The target is a bacterial zinc finger Ogr/Delta-type domain-containing protein.

Target sequence: MKRINIKCPYCGSRAYLRPASVVYGDHTDDAGAKLYVCARYPACDAYVAAHKDTLLPMGTLADRNLRRKRMEAHSALNQLIGSGIMTRKQAYRWLQIQLGLPESEAHIAKFSELRCQKVIELCRALSRAQTRAA

Starting nanobody, numbered sequentially along the chain: QVQLVESGGGLVQPGGSLRLSCAASRSLSRFFEMGWYRQAPGKERESVASHKSDGTTNYADSVKGRFTISRDNAKNTVYLQMNSLKPEDTAVYYCTTIDRITESTSWGQGTQVTVSS

Predicted starting complex, target first:
Amino acid sequence: MKRINIKCPYCGSRAYLRPASVVYGDHTDDAGAKLYVCARYPACDAYVAAHKDTLLPMGTLADRNLRRKRMEAHSALNQLIGSGIMTRKQAYRWLQIQLGLPESEAHIAKFSELRCQKVIELCRALSRAQTRAA
Amino acid sequence: QVQLVESGGGLVQPGGSLRLSCAASRSLSRFFEMGWYRQAPGKERESVASHKSDGTTNYADSVKGRFTISRDNAKNTVYLQMNSLKPEDTAVYYCTTIDRITESTSWGQGTQVTVSS
Repeated sequence: MKRINIKCPYCGSRAYLRPASVVYGDHTDDAGAKLYVCARYPACDAYVAAHKDTLLPMGTLADRNLRRKRMEAHSALNQLIGSGIMTRKQAYRWLQIQLGLPESEAHIAKFSELRCQKVIELCRALSRAQTRAA
Repeated sequence: QVQLVESGGGLVQPGGSLRLSCAASRSLSRFFEMGWYRQAPGKERESVASHKSDGTTNYADSVKGRFTISRDNAKNTVYLQMNSLKPEDTAVYYCTTIDRITESTSWGQGTQVTVSS
């Protein structure tokens, strides 16, 4: 479908596809980036990025706290990948197994705060295990 | 998409110093995290240093006390000061960012650092 009916999980308002400049203001680099933003933004500060090519939402709308948790989860996963413990593809498969999720749901942009915290803890635990084995 | 351009690599003798630069196409305030990774020939890529938006820095144990990550917001540039270089620091060094708006990770093309006598 070309049109997507998205409801903000925080306030129940609709979310609309808008330029990312609505969120981060006067930046020199805003051509092309789009977000699904709660209609009550900025009073309700929830949004999620859209895929560049399809403009479908990358996940669920997130407020400031959830967005921070998602970025911390990305940071933790990136450190595992960057340390060479696993490739990006292996890390993605590992998350599916650890969290009991199908491939379509194993995307950080879809995760709750609790699931993001679990990702962070799993990454820390794997790092400790690799250190002891070495 | 964020563009990241690394520079400052080169050939240096053991014990020497280099300063790597990573120029970003966006204001540094946009990033949740900026960091440096490296990949030596035949080895997996590894994290070297990171700088989060809250001021937190992290370093790999192998570089603590020798390397310092910093930023210049006016120039949209992240630096890696590398002192007391050792042959094992020889690698391609990559700059990375996590965009706080899109939550995506970007990588630069890398800059070669070679430490040899």

Every structure and binding verdict here comes from computation rather than experiment.

## Mutant 1: K52Y

The starting design is our reference, and its CDR2 residue Lys52 forms a salt bridge with the target's Glu72. Does K52Y weaken the predicted interaction?

Result: Yes, it weakens it greatly. The mutant has no reliable bound position. Tyrosine brings bulk without a positive charge, so it probably makes a poor partner for that glutamate.

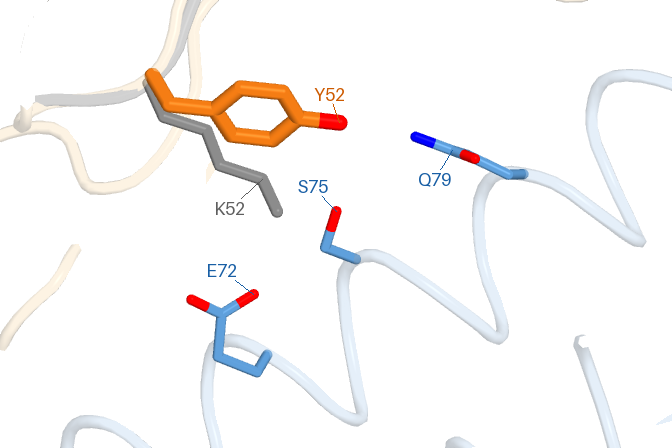
K52Y, laid onto the reference pose near target Glu72, with the old side chain gray, the new one orange and target residues blue. In every panel, a dashed line is a polar contact in that particular model; the discussion ignores those that don't recur across predictions.

## Mutant 2: E103D

In the binder's CDR3, Glu103 rests against the target's Met71 and His74. After E103D, does predicted binding go down?

Result: Yes, it goes down. Asp103 touches and hydrogen-bonds to His74 but no longer reaches Met71, and the binder's Phe32 loses contact with target Glu72. The charge is unchanged, so glutamate's extra length is probably what matters.

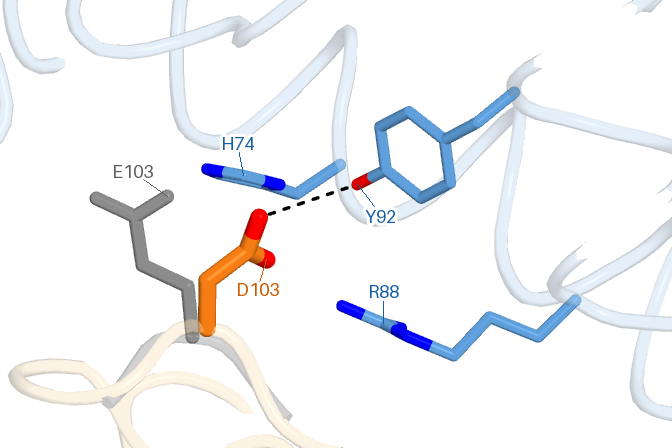
E103D near target His74, Arg88 and Tyr92, with the old binder laid onto the new pose.

## Mutant 3: R26E

The binder's Arg26, in CDR1, lies against the target's Asp29 and forms a salt bridge with it. True or false: with R26E, the binder is predicted to bind less well than the reference.

Result: True, it binds less well in the model. Glu26 sits close to the target's Asp30, so repulsion between like charges seems to replace an attraction.

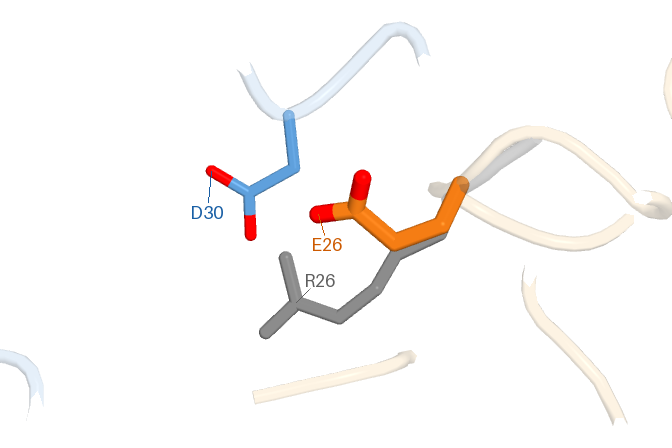
R26E near target Asp30, with the old binder laid onto the new pose.

## Mutant 4: R100E

Arg100, in the binder's CDR3, leans on the target's Met71. True or false: R100E would outperform the reference in predicted binding.

Result: True, it would, and it becomes the new reference. Glu100 still leans on Met71, so the contacts do not explain the gain. The target has Arg67 and Arg68 just before Met71 in its chain, and a negative charge may suit that neighborhood better.

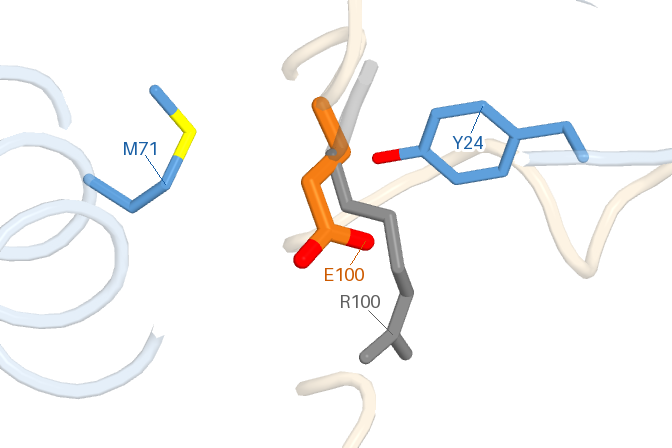
R100E beside target Tyr24 and Met71.

## Mutant 5: M34T+I101Y+T105D

The binder's Met34, in CDR1, makes no lasting target contact. In CDR3, Ile101 nestles against the target's Ala20 and Tyr24, while Thr105 touches and hydrogen-bonds to its Asn78. Does M34T+I101Y+T105D weaken the predicted interaction?

Result: Yes, severely. The model cannot place this binder with confidence. Two contact residues change together, and position 34 usually supports a nanobody's core, so no single cause can be assigned.

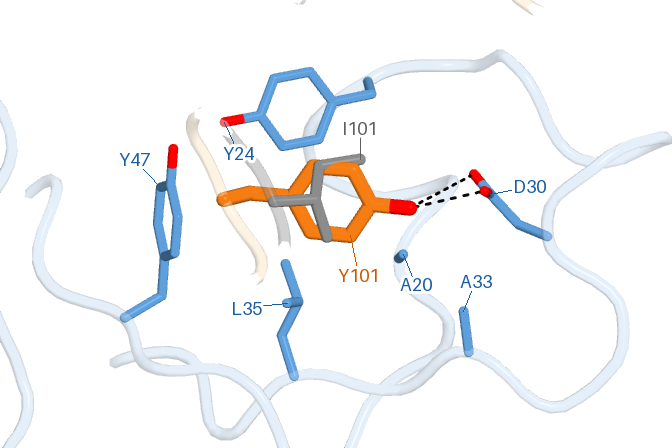
The I101Y mutation of this mutant, with target Ala20, Tyr24, Ala33 and Leu35.

## Mutant 6: I101Y

Now consider just the binder's Ile101, which touches target Ala20 and Tyr24. With I101Y alone, does predicted binding drop?

Result: Yes, it drops, though less than in the triple mutant. Tyr101 keeps both contacts, adds the target's Ala33, Leu35 and Ala49, and hydrogen-bonds to the backbone of its Lys34. More contact need not mean a better fit: this patch may accommodate a rigid ring poorly.

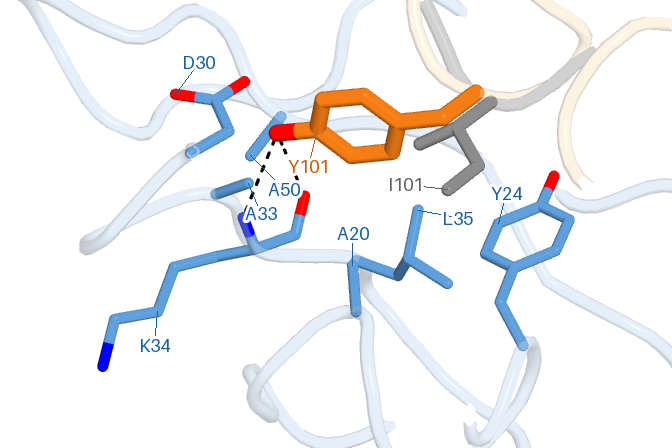
I101Y among target Ala20, Tyr24, Ala33, Lys34 and Leu35.

## Mutant 7: R26N+S29Q+E100F

In the reference, binder Arg26 touches target Asp29, binder Ser29 grazes target His27, and binder Glu100 rests on target Met71. True or false: with R26N+S29Q+E100F, predicted binding falls short of the reference.

Result: True, it falls far short. Asn26 still touches Asp29, Gln29 finds no lasting partner, and Phe100 lies against the target's Tyr24 and Met71. The binder's Glu103 gains a backbone hydrogen bond to target His74. Losing the charge at 100 may contribute, but the three effects cannot be separated.

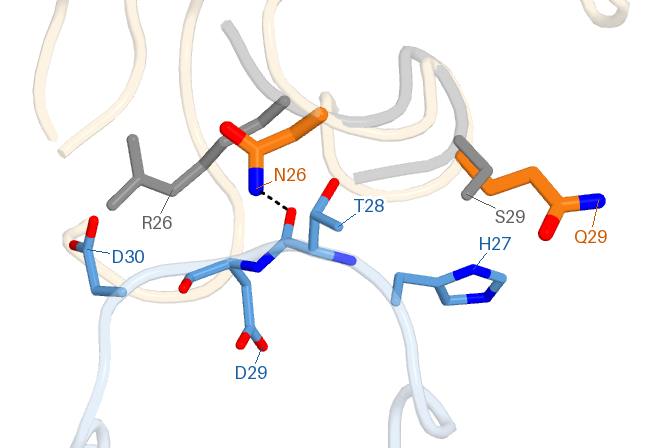
R26N and S29Q beside target His27, Thr28, Asp29 and Asp30.

## Mutant 8: E100L

The binder's Glu100 contacts the target's Met71, a nonpolar side chain. True or false: E100L would beat the reference in predicted binding.

Result: False, it would underperform. Leu100 only brushes the target's Tyr24 and Met71. Since glutamate does better than either arginine or leucine, the negative charge itself appears useful, beyond simply removing a positive one.

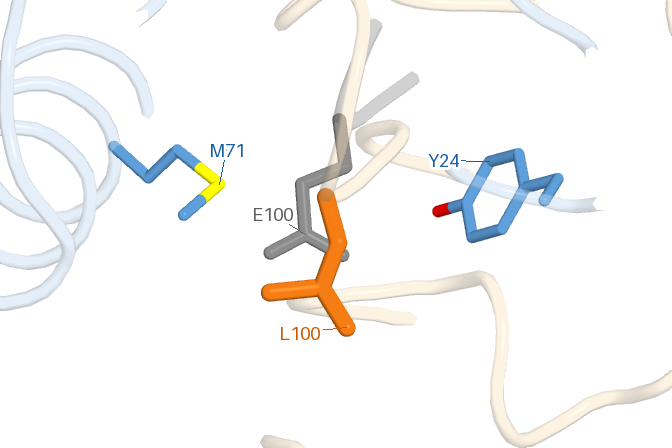
E100L beside target Tyr24 and Met71.

## Mutant 9: F32L+D54G+E100R

The binder's Phe32, in CDR1, covers target Met71 and Glu72. Its Glu100 also touches Met71, while its Asp54, in CDR2, has no regular partner on the target. Does F32L+D54G+E100R weaken the predicted interaction?

Result: Yes, by a wide margin, and no dependable pose emerges. Restoring Arg100 undoes an earlier gain. Losing the ring at 32 or loosening CDR2 with glycine may add to the cost, but neither is tested alone.

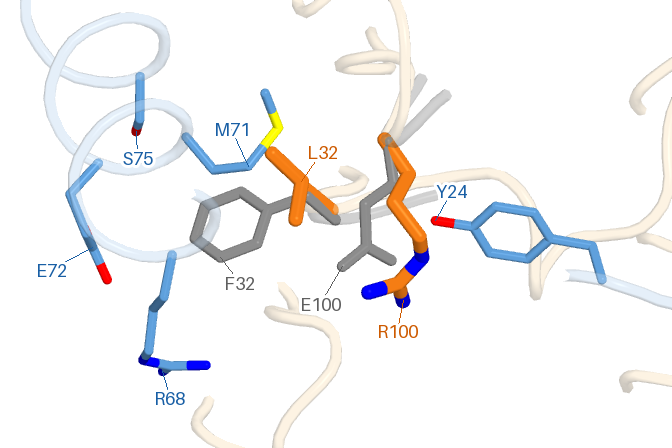
F32L and E100R, laid onto the reference pose near target Arg68, Met71 and Glu72.

## Mutant 10: D54W+I101Y+T105N

Binder Asp54 makes no consistent target contact, Ile101 meets the target's Ala20 and Tyr24, and Thr105 hydrogen-bonds to its Asn78. After D54W+I101Y+T105N, does predicted binding go down?

Result: Yes, it goes down sharply, leaving the binder's placement uncertain. Tyr101 is already unfavorable alone. The larger loss here suggests that the bulky Trp54, the new Asn105 or the combination costs something more.

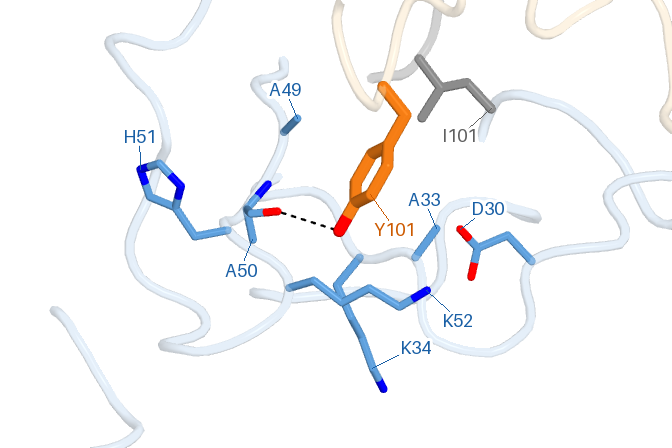
The I101Y mutation of this mutant, with target Asp30, Ala33, Lys34 and Ala49.

## Mutant 11: T105S

The binder's Thr105 sits against target Asn78 and hydrogen-bonds to it. True or false: with T105S, the binder is no longer predicted to match the reference.

Result: False; it is predicted to bind about as well, and the reference keeps Thr105. Ser105 hydrogen-bonds to the target's Arg88 instead. A small hydroxyl side chain can apparently trade one partner for another.

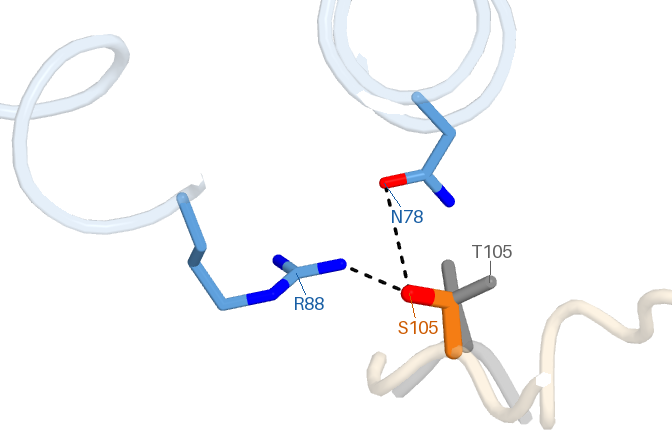
T105S with target Asn78 and Arg88.

## Mutant 12: F32Y+I101T+T102G

Binder Phe32 lies on target Met71 and Glu72, and binder Ile101 on target Ala20 and Tyr24. Next along CDR3, Thr102 just skims the target's Met58. True or false: F32Y+I101T+T102G would outperform the reference in predicted binding.

Result: False, it would do far worse, with no trustworthy bound arrangement. Threonine offers less nonpolar surface at 101, and glycine may make the loop floppier, though these remain guesses when three residues change together.

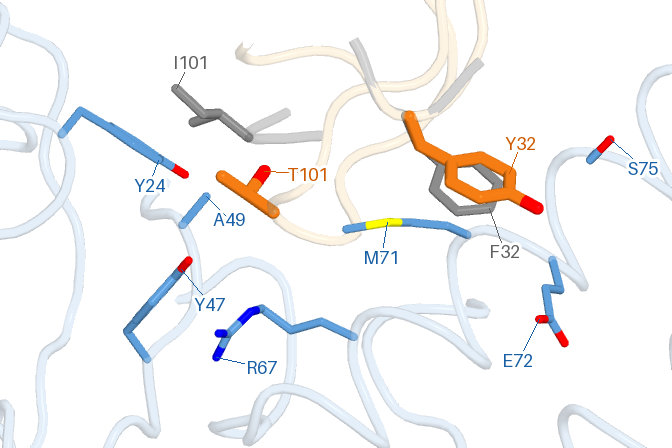
I101T and F32Y with target Tyr24, Met71 and Glu72.

## Mutant 13: I101F

The binder's Ile101 meets target Ala20 and Tyr24 with a branched, nonpolar side chain. Does I101F weaken the predicted interaction?

Result: Yes, greatly. Phe101 keeps those contacts and adds the target's Ala33 and Leu35, while binder Glu103 gains a backbone hydrogen bond to target His74. These contacts do not account for the loss. Both tyrosine and phenylalanine fare poorly here, which points to the ring rather than the hydroxyl.

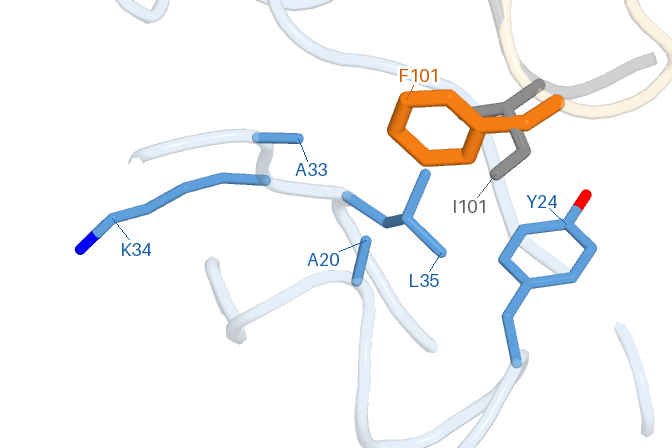
I101F among target Ala20, Tyr24, Ala33 and Leu35.

## Mutant 14: R26L+I98L+I101L

Binder Arg26 touches target Asp29. In CDR3, Ile98 rests on the target's His74 and Ser75, and Ile101 on its Ala20 and Tyr24. After R26L+I98L+I101L, does predicted binding decline?

Result: No, it rises instead, and this mutant becomes the reference, retaining Glu100. Leu26 makes no lasting target contact, Leu101 keeps isoleucine's partners, and Leu98 reaches Met71 as well as His74 and Ser75. That wider reach could help, but no mutation is isolated. The Asp29 contact seems dispensable, so repulsion is the likelier problem with R26E.

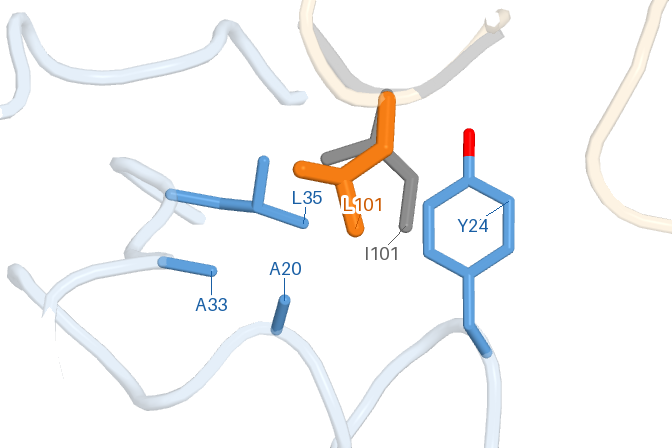
The I101L mutation with target Ala20, Tyr24, Ala33 and Leu35.

## Mutant 15: L26R+E100Y+E103D

Binder Leu26 has no steady target partner. Glu100 and Glu103 both touch the target's Met71, and Glu103 also contacts and hydrogen-bonds to its His74. True or false: with L26R+E100Y+E103D, the binder is predicted to bind less well than the reference.

Result: True, much less well in the model. Arg26 forms a salt bridge with target Asp29, and Tyr100 meets target Tyr24 and Met71. Asp103 touches His74 but loses both the hydrogen bond and Met71. As the single mutants suggest, giving up the two glutamates probably outweighs the restored bridge.

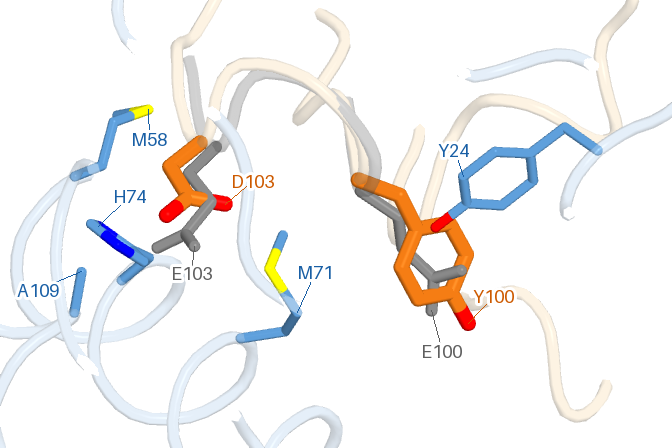
E103D and E100Y with target Tyr24, Met71 and His74.

## Mutant 16: F32Y

The binder's Phe32 still covers target Met71 and Glu72. True or false: F32Y would outperform the reference in predicted binding.

Result: False, the two would roughly tie, so Phe32 stays. Tyr32 contacts the target's Arg68 and Met71, while binder Lys52 loses its salt bridge to target Glu72. The gain and loss may offset each other. This tolerance also suggests that F32Y alone does not explain mutant 12.

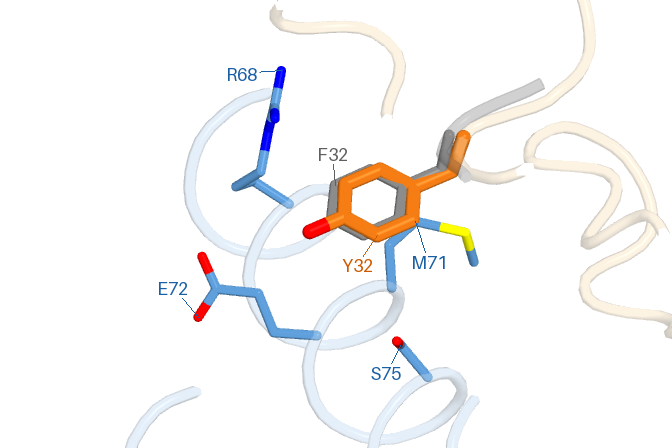
F32Y with target Arg68, Met71, Glu72 and Ser75.

## What the target wants

The best design is mutant 14, which carries R26L+I98L+R100E+I101L relative to the start. It has a confidently modelled interface and is predicted to bind far better than the starting nanobody.

Final sequence: QVQLVESGGGLVQPGGSLRLSCAASLSLSRFFEMGWYRQAPGKERESVASHKSDGTTNYADSVKGRFTISRDNAKNTVYLQMNSLKPEDTAVYYCTTLDELTESTSWGQGTQVTVSS

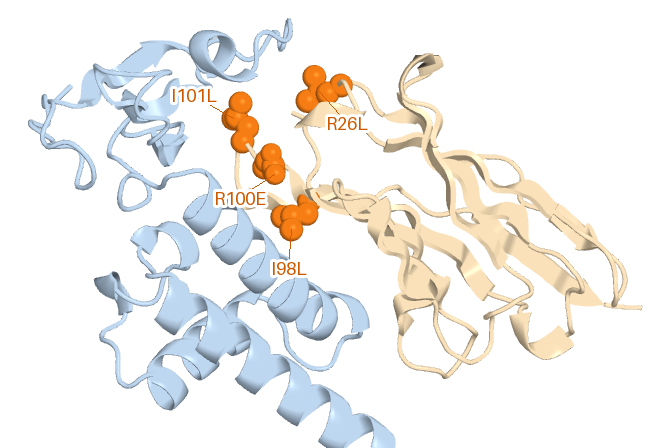
The final complex, with the target pale blue, the binder pale orange and side chains that differ from the start as orange spheres.

The predictions favor a binder that gathers around the target helix bearing Met71, Glu72, His74 and Ser75. They favor glutamate at binder position 100, probably for its charge, and at 103, probably for its reach. Either phenylalanine or tyrosine serves at 32, and the best design has Leu98 spanning Met71, His74 and Ser75. Lysine is preferred to tyrosine at 52, opposite Glu72, although F32Y shows that their salt bridge is not indispensable.

Against the target's Ala20 and Tyr24, the predictions favor a branched aliphatic side chain, leucine or isoleucine, at binder position 101. At 105, the small hydroxyl of threonine or serine suffices. The modelled interface also includes hydrogen bonds from binder Arg30 to target Thr28 and from binder Glu33 to target Ser75, with framework residues Tyr37, Arg45 and Trp107 around target Gly82. None of those binder positions is varied here.

The predictions argue against aromatic rings at 101, arginine or leucine at 100, aspartate at 103, and a negative charge at 26 near the target's Asp29 and Asp30, even when a substitution adds contacts.